# Reading an antibody interface on a Nif11 domain

The surface this antibody Fv covers is mostly helical, a mix of charged, polar and hydrophobic side chains bordered by loops. It belongs to a Nif11 domain-containing protein from Synechococcus elongatus. All structures and outcomes here are computed, with nothing measured in a lab.

Target sequence: MSQEQECRFVERVLNARLRQVGQQISAAEVESLLALSEIQRLIQMGYQFCDRLQQFASSQQRPPLDCLGEVALSCGMPADLGIAAYETLTAPRPHSIP

Starting binder: VH: QVQLVQSGAEVKKPGASVKVSCKGSGYTFTRSSMHWVRQAPGQRLEWIGEILPFKLQTYYNQKFKGRVTLTVDISASTAYMELSSLRSEDTAVYYCARVEGDFGGNYYLDVWGQGTLVTVSS VL: DVVMTQSPLSLPVTPGEPASISCRSSQSVVNLFGNDLLNWYLQKPGQSPQLLIYGASNRASGVPDRFSGSGSGTDFTLKISRVEAEDVGVYYCMQSKHLPATFGQGTKVEIK

Binder residues carry H: or L: for the heavy or light chain and are numbered sequentially along each, without an antibody numbering scheme. Unprefixed residues are the target's. Each step is compared with the parent sequence, the best design so far.

## Step 1: H:Phe103Trp

Q: Is H:Phe103Trp predicted to be better, worse or a tie?

A: A tie. In CDR-H3, phenylalanine rests against Met45, Gln48, Phe49, Cys75 and Met77. The larger tryptophan keeps the methionines but trades the others for Phe9, Leu42, Pro78 and Leu81. One largely hydrophobic setting seems as good as the other, and phenylalanine stays.

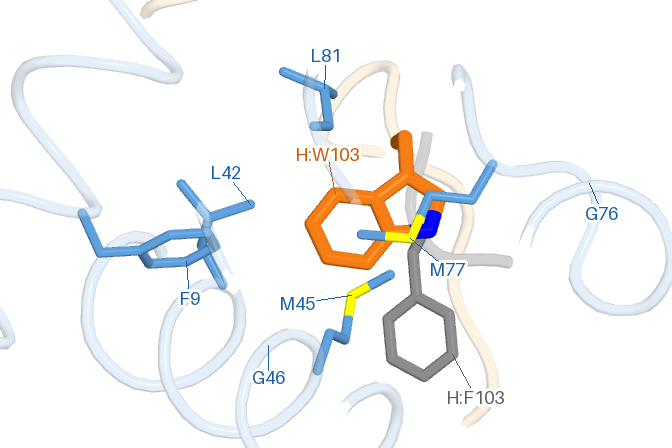
H:Phe103Trp, with the old side chain gray, the new one orange and target residues, including Phe9, Met45 and Met77, blue. These views use one predicted model apiece and draw its polar contacts as dashes; the discussion ignores those that don't recur across predictions.

## Step 2: H:Ser33His + H:Tyr59Thr

Q: Would H:Ser33His + H:Tyr59Thr outcompete the parent sequence?

A: Plausibly not; they are predicted to be evenly matched. Histidine in CDR-H1 reaches Gln40 and Arg41, where serine only grazed Gln44. In CDR-H2, the short threonine gives up most of tyrosine's contact with Ser37. Gain and loss may cancel, and neither edit is kept.

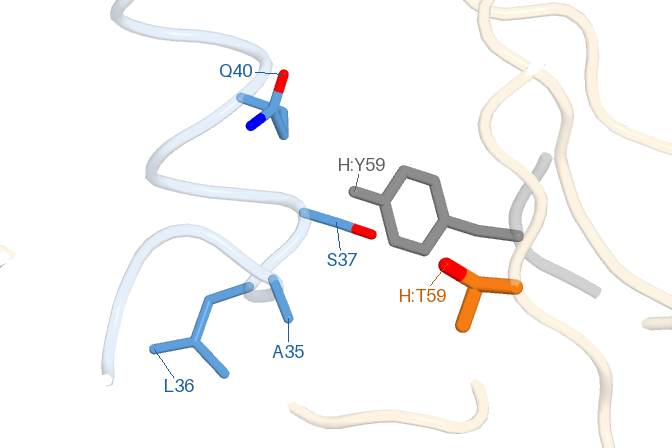
H:Tyr59Thr beside Ala35, Leu36, Ser37 and Gln40.

## Step 3: H:Gly101Leu

Q: Does H:Gly101Leu leave affinity unchanged?

A: No, predicted affinity rises greatly. This CDR-H3 glycine hardly reaches Met45, whereas leucine lies against Arg41, Gln44 and Met45. It probably fills empty space along the helix, where even polar side chains offer carbon stems to pack against. The salt bridge from H:Glu50 to Arg41 is lost, yet this variant becomes the parent sequence.

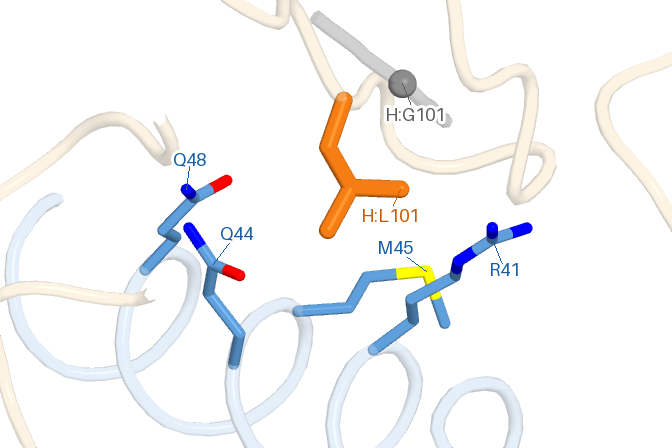
H:Gly101Leu with Arg41, Gln44, Met45 and Gln48.

## Step 4: H:Gln57Ile

Q: Does H:Gln57Ile make the antibody bind better?

A: Yes, predicted binding goes up. In the current parent sequence, this CDR-H2 glutamine has no lasting contact with the target. Isoleucine settles against Gln40, suggesting that a branched hydrophobic group fits here better than a flexible amide. The edit is carried forward.

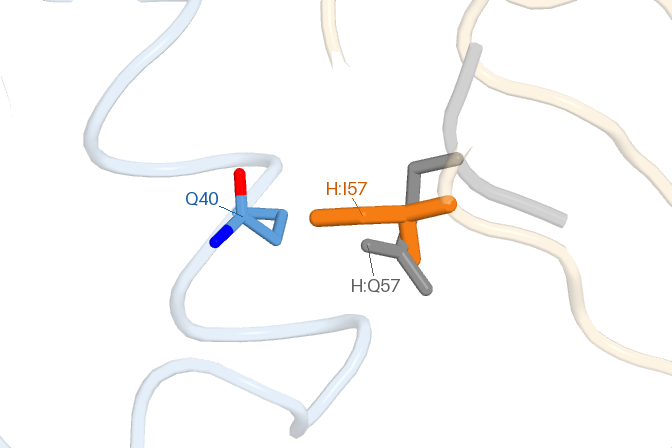
H:Gln57Ile next to Gln40.

## Step 5: H:Val99Glu + L:Phe33Leu

Q: Is binding lost with H:Val99Glu + L:Phe33Leu?

A: No, the prediction is a gain. Glutamate in CDR-H3 forms a salt bridge with Arg41 where valine had no partner, and the H:Glu50 bridge returns, although the backbone hydrogen bond between L:Ser96 and Arg41 goes. In CDR-L1, leucine keeps phenylalanine's contact with Leu81 but leaves Arg17 and Met45. Charge pairing is a plausible cause, but the edits are not tested apart. Both are kept.

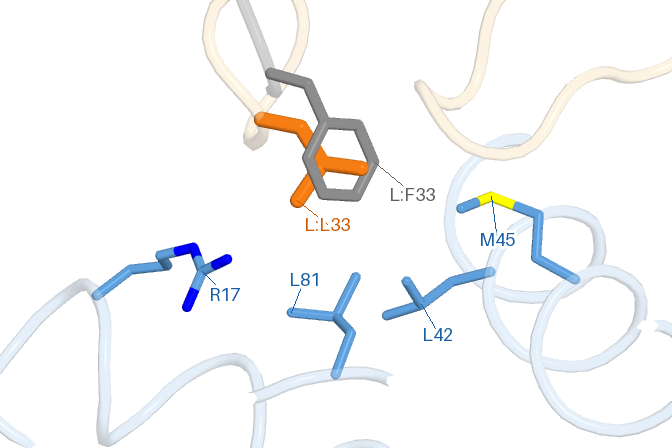
L:Phe33Leu among Arg17, Leu42, Met45 and Leu81.

## Step 6: H:Tyr59Met + H:Gly104Trp + L:Leu99Asn

Q: What is the expected effect of H:Tyr59Met + H:Gly104Trp + L:Leu99Asn?

A: Binding is expected to fall sharply. By now H:Tyr59 lies along Ala35, Leu36 and Ser37 and hydrogen-bonds to the backbone there; methionine retains only packing against Ser37. Tryptophan in CDR-H3 reaches Pro78 and bonds to the Gly76 backbone, while CDR-L3 position L:99 stays out of contact. Losing tyrosine may outweigh those additions, though the blame could be shared. The set is dropped.

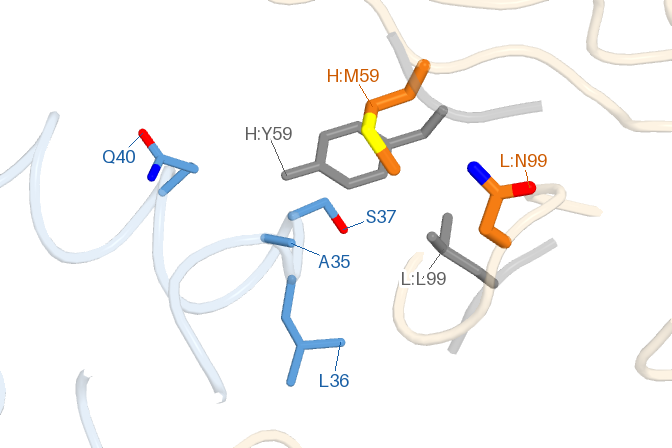
H:Tyr59Met and L:Leu99Asn with Ala35, Leu36, Ser37 and Gln40.

## Step 7: H:Gly104Leu + L:Leu32Val

Q: Better, worse or a tie: where does H:Gly104Leu + L:Leu32Val fall?

A: Worse, by prediction. Leucine meets Pro78, where glycine only brushed Met45. Valine in CDR-L1 preserves the packing and backbone hydrogen bond with Glu38 and adds Leu14. These added contacts do not explain the decline, and the parent sequence stands.

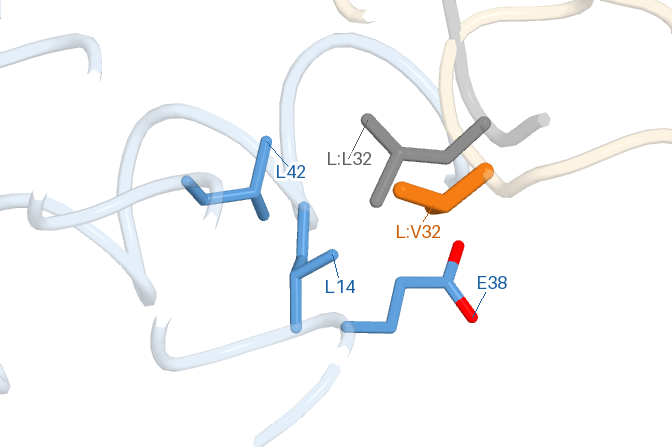
L:Leu32Val near Leu14, Glu38 and Leu42.

## Step 8: H:Lys55Arg + L:Ala56Val + L:Leu99Asn

Q: Would H:Lys55Arg + L:Ala56Val + L:Leu99Asn beat the parent sequence to the target?

A: Probably not; their modelled binding is similar. Arginine in CDR-H2 keeps lysine's positive charge, its salt bridge to Glu6 and its hydrogen bond to Gln40. Neither light-chain position engages the target before or after. Nothing is carried forward.

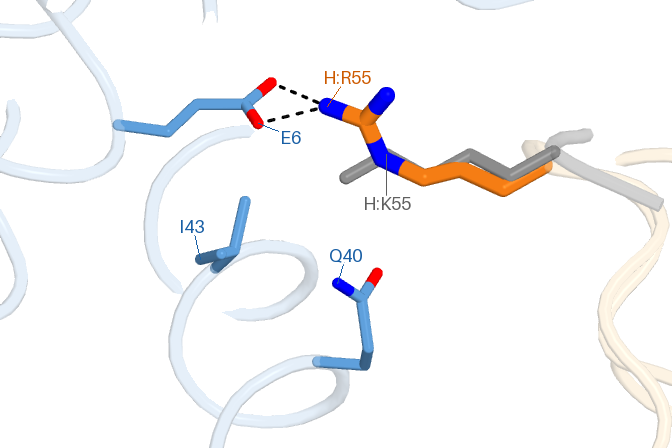
H:Lys55Arg with Glu6, Gln40 and Ile43.

## Step 9: H:His35Ala + H:Tyr59Gly + H:Phe103Met

Q: Does H:His35Ala + H:Tyr59Gly + H:Phe103Met leave affinity intact?

A: No, computed affinity drops steeply. Glycine abandons tyrosine's hold on Ala35 through Ser37. Alanine removes a CDR-H1 histidine at the fringe of Arg41, and the H:Glu99 salt bridge to that arginine disappears too. Methionine keeps phenylalanine's partners and adds Arg52, so suspicion falls more on the other edits. All are discarded.

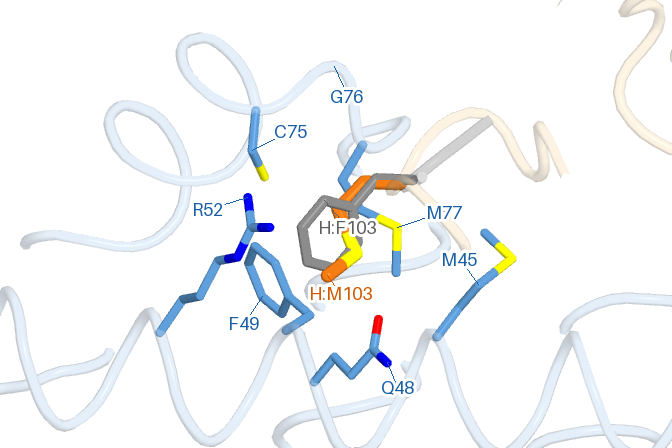
H:Phe103Met among Gln48, Phe49, Arg52, Cys75 and Met77.

## Step 10: H:Gly105Arg + L:Leu99Asn

Q: Does H:Gly105Arg + L:Leu99Asn improve binding?

A: No, it is predicted to bind worse. Glycine skims Met45, and neither new side chain finds a steady partner. Meanwhile H:Leu101 loses Met45, and H:Phe103 loses Gln48 and Phe49. Since L:Leu99Asn is part of a tie in step 8, arginine unsettling CDR-H3 is the likelier cause. The pair is dropped.

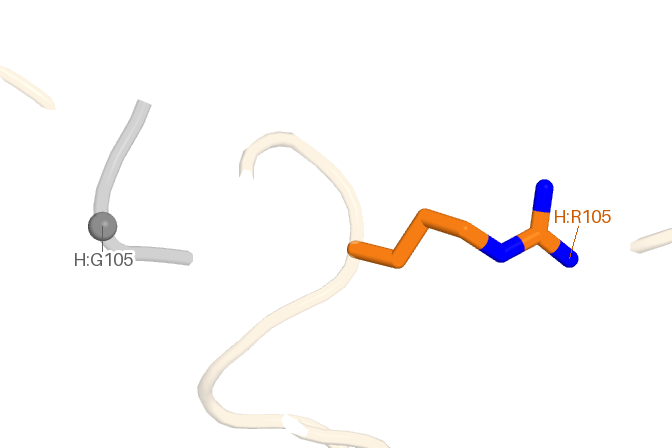
H:Gly105Arg, with the old binder laid onto the new pose and no target residue near enough to draw.

## Step 11: H:Arg31Gly + H:Met34Ile + L:Ala101Pro

Q: Is binding lost with H:Arg31Gly + H:Met34Ile + L:Ala101Pro?

A: No, it is predicted to be preserved. In this parent sequence the CDR-H1 arginine only grazes Gln44 and Gln48, as does glycine. The other positions make no stable target contact in either form, so there seems little to lose. The parent sequence remains.

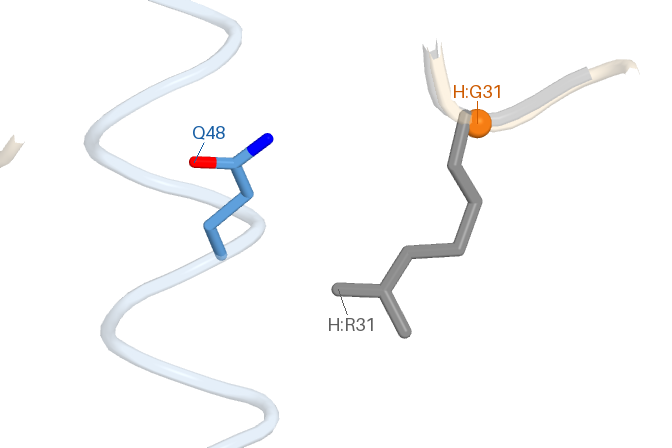
H:Arg31Gly beside Gln48.

## Step 12: H:Arg31Lys + L:Leu99Ile

Q: What should we expect from H:Arg31Lys + L:Leu99Ile?

A: Essentially no effect on binding is expected. Lysine preserves the charge and gains a backbone hydrogen bond with Gln44, while isoleucine just reaches Ser37, which leucine does not. These changes appear too marginal to matter, and neither is kept.

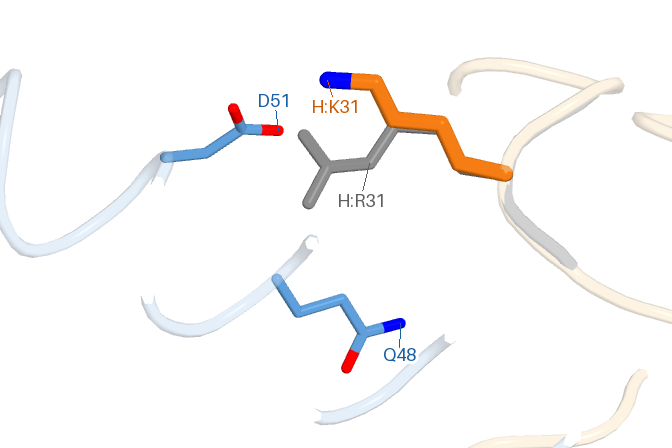
H:Arg31Lys near Gln48 and Asp51.

## Step 13: H:Phe103Tyr + H:Tyr107Leu + L:Leu33Ile

Q: Is H:Phe103Tyr + H:Tyr107Leu + L:Leu33Ile better, worse or a tie?

A: A predicted tie. Tyrosine at H:103 keeps the ring's contacts, adding Arg52 and a hydrogen bond to the Gln48 backbone. Leucine in CDR-H3 takes over the packing against Arg41, and isoleucine still meets Leu81. The new bond may only repay the cost of taking a hydroxyl out of water. The parent sequence is unchanged.

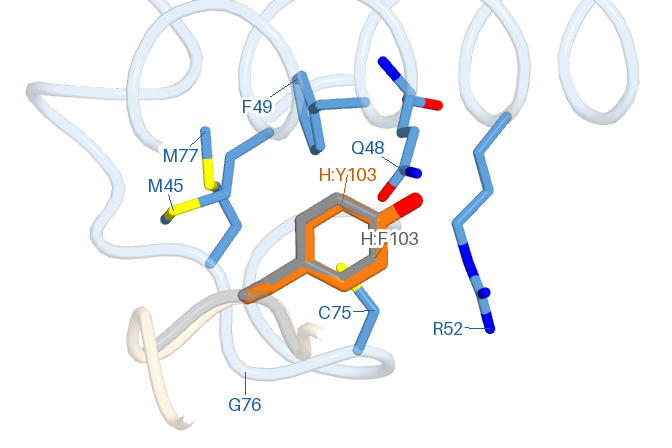
H:Phe103Tyr among Gln48, Phe49, Arg52, Cys75 and Met77.

## Step 14: L:Ala101Arg

Q: Would L:Ala101Arg outcompete the parent sequence?

A: Plausibly not; the prediction puts them level. Arginine stretches from CDR-L3 to hydrogen-bond with Ser37, beyond alanine's reach, but brings its positive charge close to Arg41. Repulsion may offset the bond, and alanine stays.

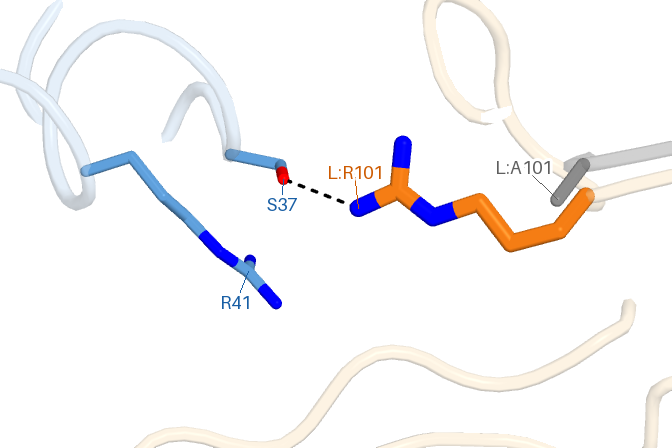
L:Ala101Arg with Ser37 and Arg41.

## Step 15: H:Glu50Ala + H:Tyr59Phe + L:Leu33Gly

Q: Does affinity stay intact with H:Glu50Ala + H:Tyr59Phe + L:Leu33Gly?

A: No, predicted affinity falls a long way. Alanine removes the CDR-H2 salt bridge to Arg41. Phenylalanine lies against Leu36, Ser37 and Gln40 but lacks the hydroxyl that bonds to the target backbone. Glycine gives up Leu81 and scarcely meets Arg17. Any of these losses could contribute, and the set is rejected.

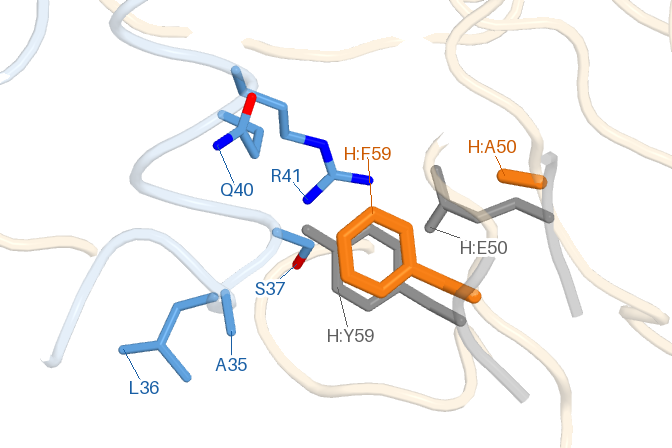
H:Tyr59Phe and H:Glu50Ala with Ala35, Leu36, Ser37, Gln40 and Arg41.

## Step 16: H:Ser33Asn + H:Pro53Ile + L:Ala101His

Q: Does H:Ser33Asn + H:Pro53Ile + L:Ala101His make the antibody bind better?

A: Yes, modelled binding goes up. Asparagine's amide hydrogen-bonds to Gln44, where serine has no steady contact. Positions H:53, in CDR-H2, and L:101 stay off the target. Elsewhere, H:His35 bonds to Arg41, H:Leu52 packs against it, and H:Arg31 gains a backbone hydrogen bond with Gln48. The loops may settle more snugly, though no single edit can take the credit. All three are kept.

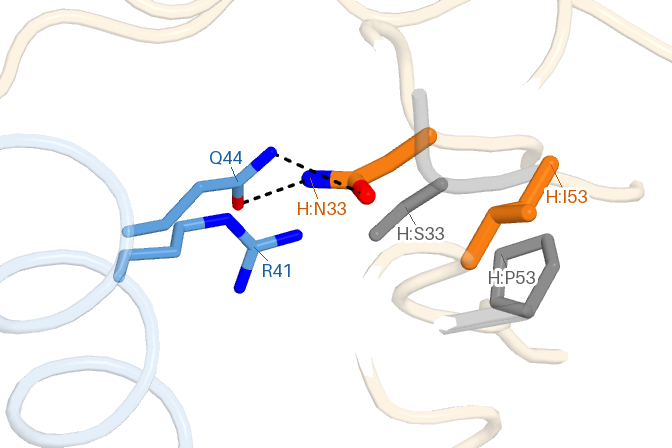
H:Ser33Asn and H:Pro53Ile with Arg41 and Gln44.

## Step 17: H:Arg31Ser + L:His101Arg

Q: Is binding lost with H:Arg31Ser + L:His101Arg?

A: No, predicted binding holds. Serine retains the backbone hydrogen bond with Gln48, which apparently needs no long side chain. Unlike histidine, arginine at L:101 bonds to Ser37, but again sits near the like charge of Arg41, which loses H:His35 and H:Leu52. The trade looks even and is not adopted.

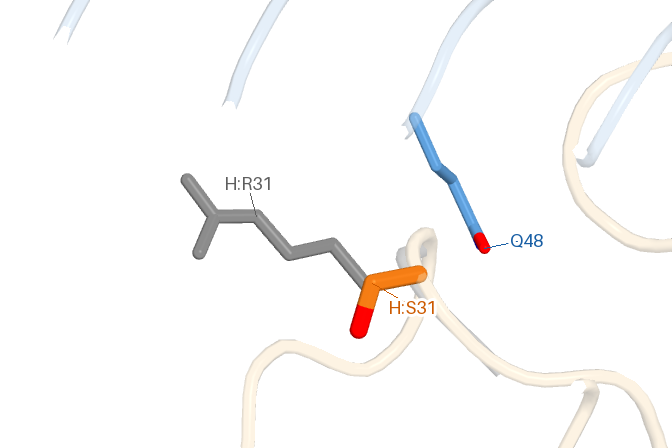
H:Arg31Ser beside Gln48.

## Step 18: H:Gly104Met

Q: In short, what is the expected effect of H:Gly104Met?

A: Binding is expected to stay about the same. Methionine rests against Gly76, replacing glycine's faint contact with Met45. A large side chain is tolerated here, at least in this parent sequence, so bulk alone may not explain steps 6 and 7. Glycine stays.

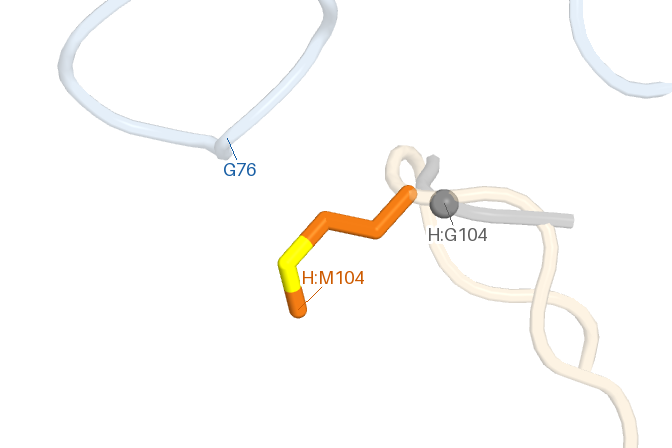
H:Gly104Met next to Gly76.

## The final design and what this target wants

The best design is that of step 16, predicted to bind far better than the start. It carries H:Ser33Asn + H:Pro53Ile + H:Gln57Ile + H:Val99Glu + H:Gly101Leu + L:Phe33Leu + L:Ala101His.

Final binder: VH: QVQLVQSGAEVKKPGASVKVSCKGSGYTFTRSNMHWVRQAPGQRLEWIGEILIFKLITYYNQKFKGRVTLTVDISASTAYMELSSLRSEDTAVYYCAREELDFGGNYYLDVWGQGTLVTVSS VL: DVVMTQSPLSLPVTPGEPASISCRSSQSVVNLLGNDLLNWYLQKPGQSPQLLIYGASNRASGVPDRFSGSGSGTDFTLKISRVEAEDVGVYYCMQSKHLPHTFGQGTKVEIK

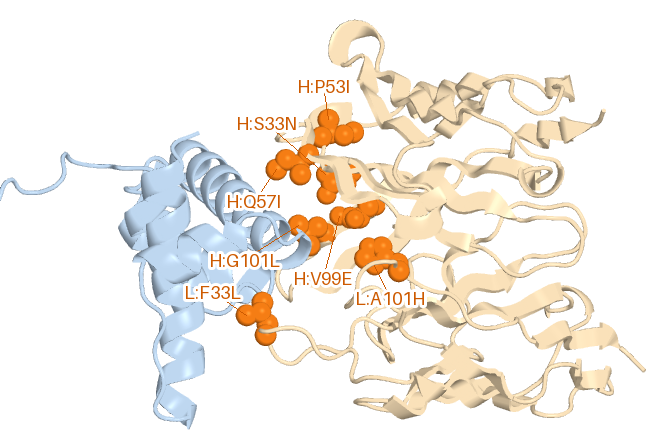
The final complex, with the target pale blue, the binder pale orange and side chains that differ from the start as orange spheres.

The predictions favor hydrophobic packing along the helix that bears Gln40, Arg41, Gln44 and Met45. Leucine at H:101 and isoleucine at H:57 have the clearest support, since each helps alone. Around Arg41, the favored design places the acids H:Glu50 and H:Glu99, a hydrogen bond from H:His35, and packing from H:Leu52 and H:Tyr107, while H:Asn33 offers an amide to Gln44.

Farther out, H:103 suits a large, mostly hydrophobic side chain against Met77 and its neighbors, with phenylalanine, tyrosine and tryptophan faring alike. H:Phe54 covers Ile43, Gln44 and Tyr47, L:Leu33 meets Leu81, and positive charges at H:55 and L:97 pair with Glu6 and Glu38. Tyrosine is the safest choice at H:59: a variant with threonine ties early on, but once tyrosine bonds to the target backbone, every variant replacing it fares far worse, always alongside other edits.

The predictions argue against stripping partners from Arg41 or putting arginine at H:105, and show no benefit from enlarging H:104, varying H:31 or adding positive charge beside Arg41. They favor filling gaps along the helix while preserving the polar contacts around it.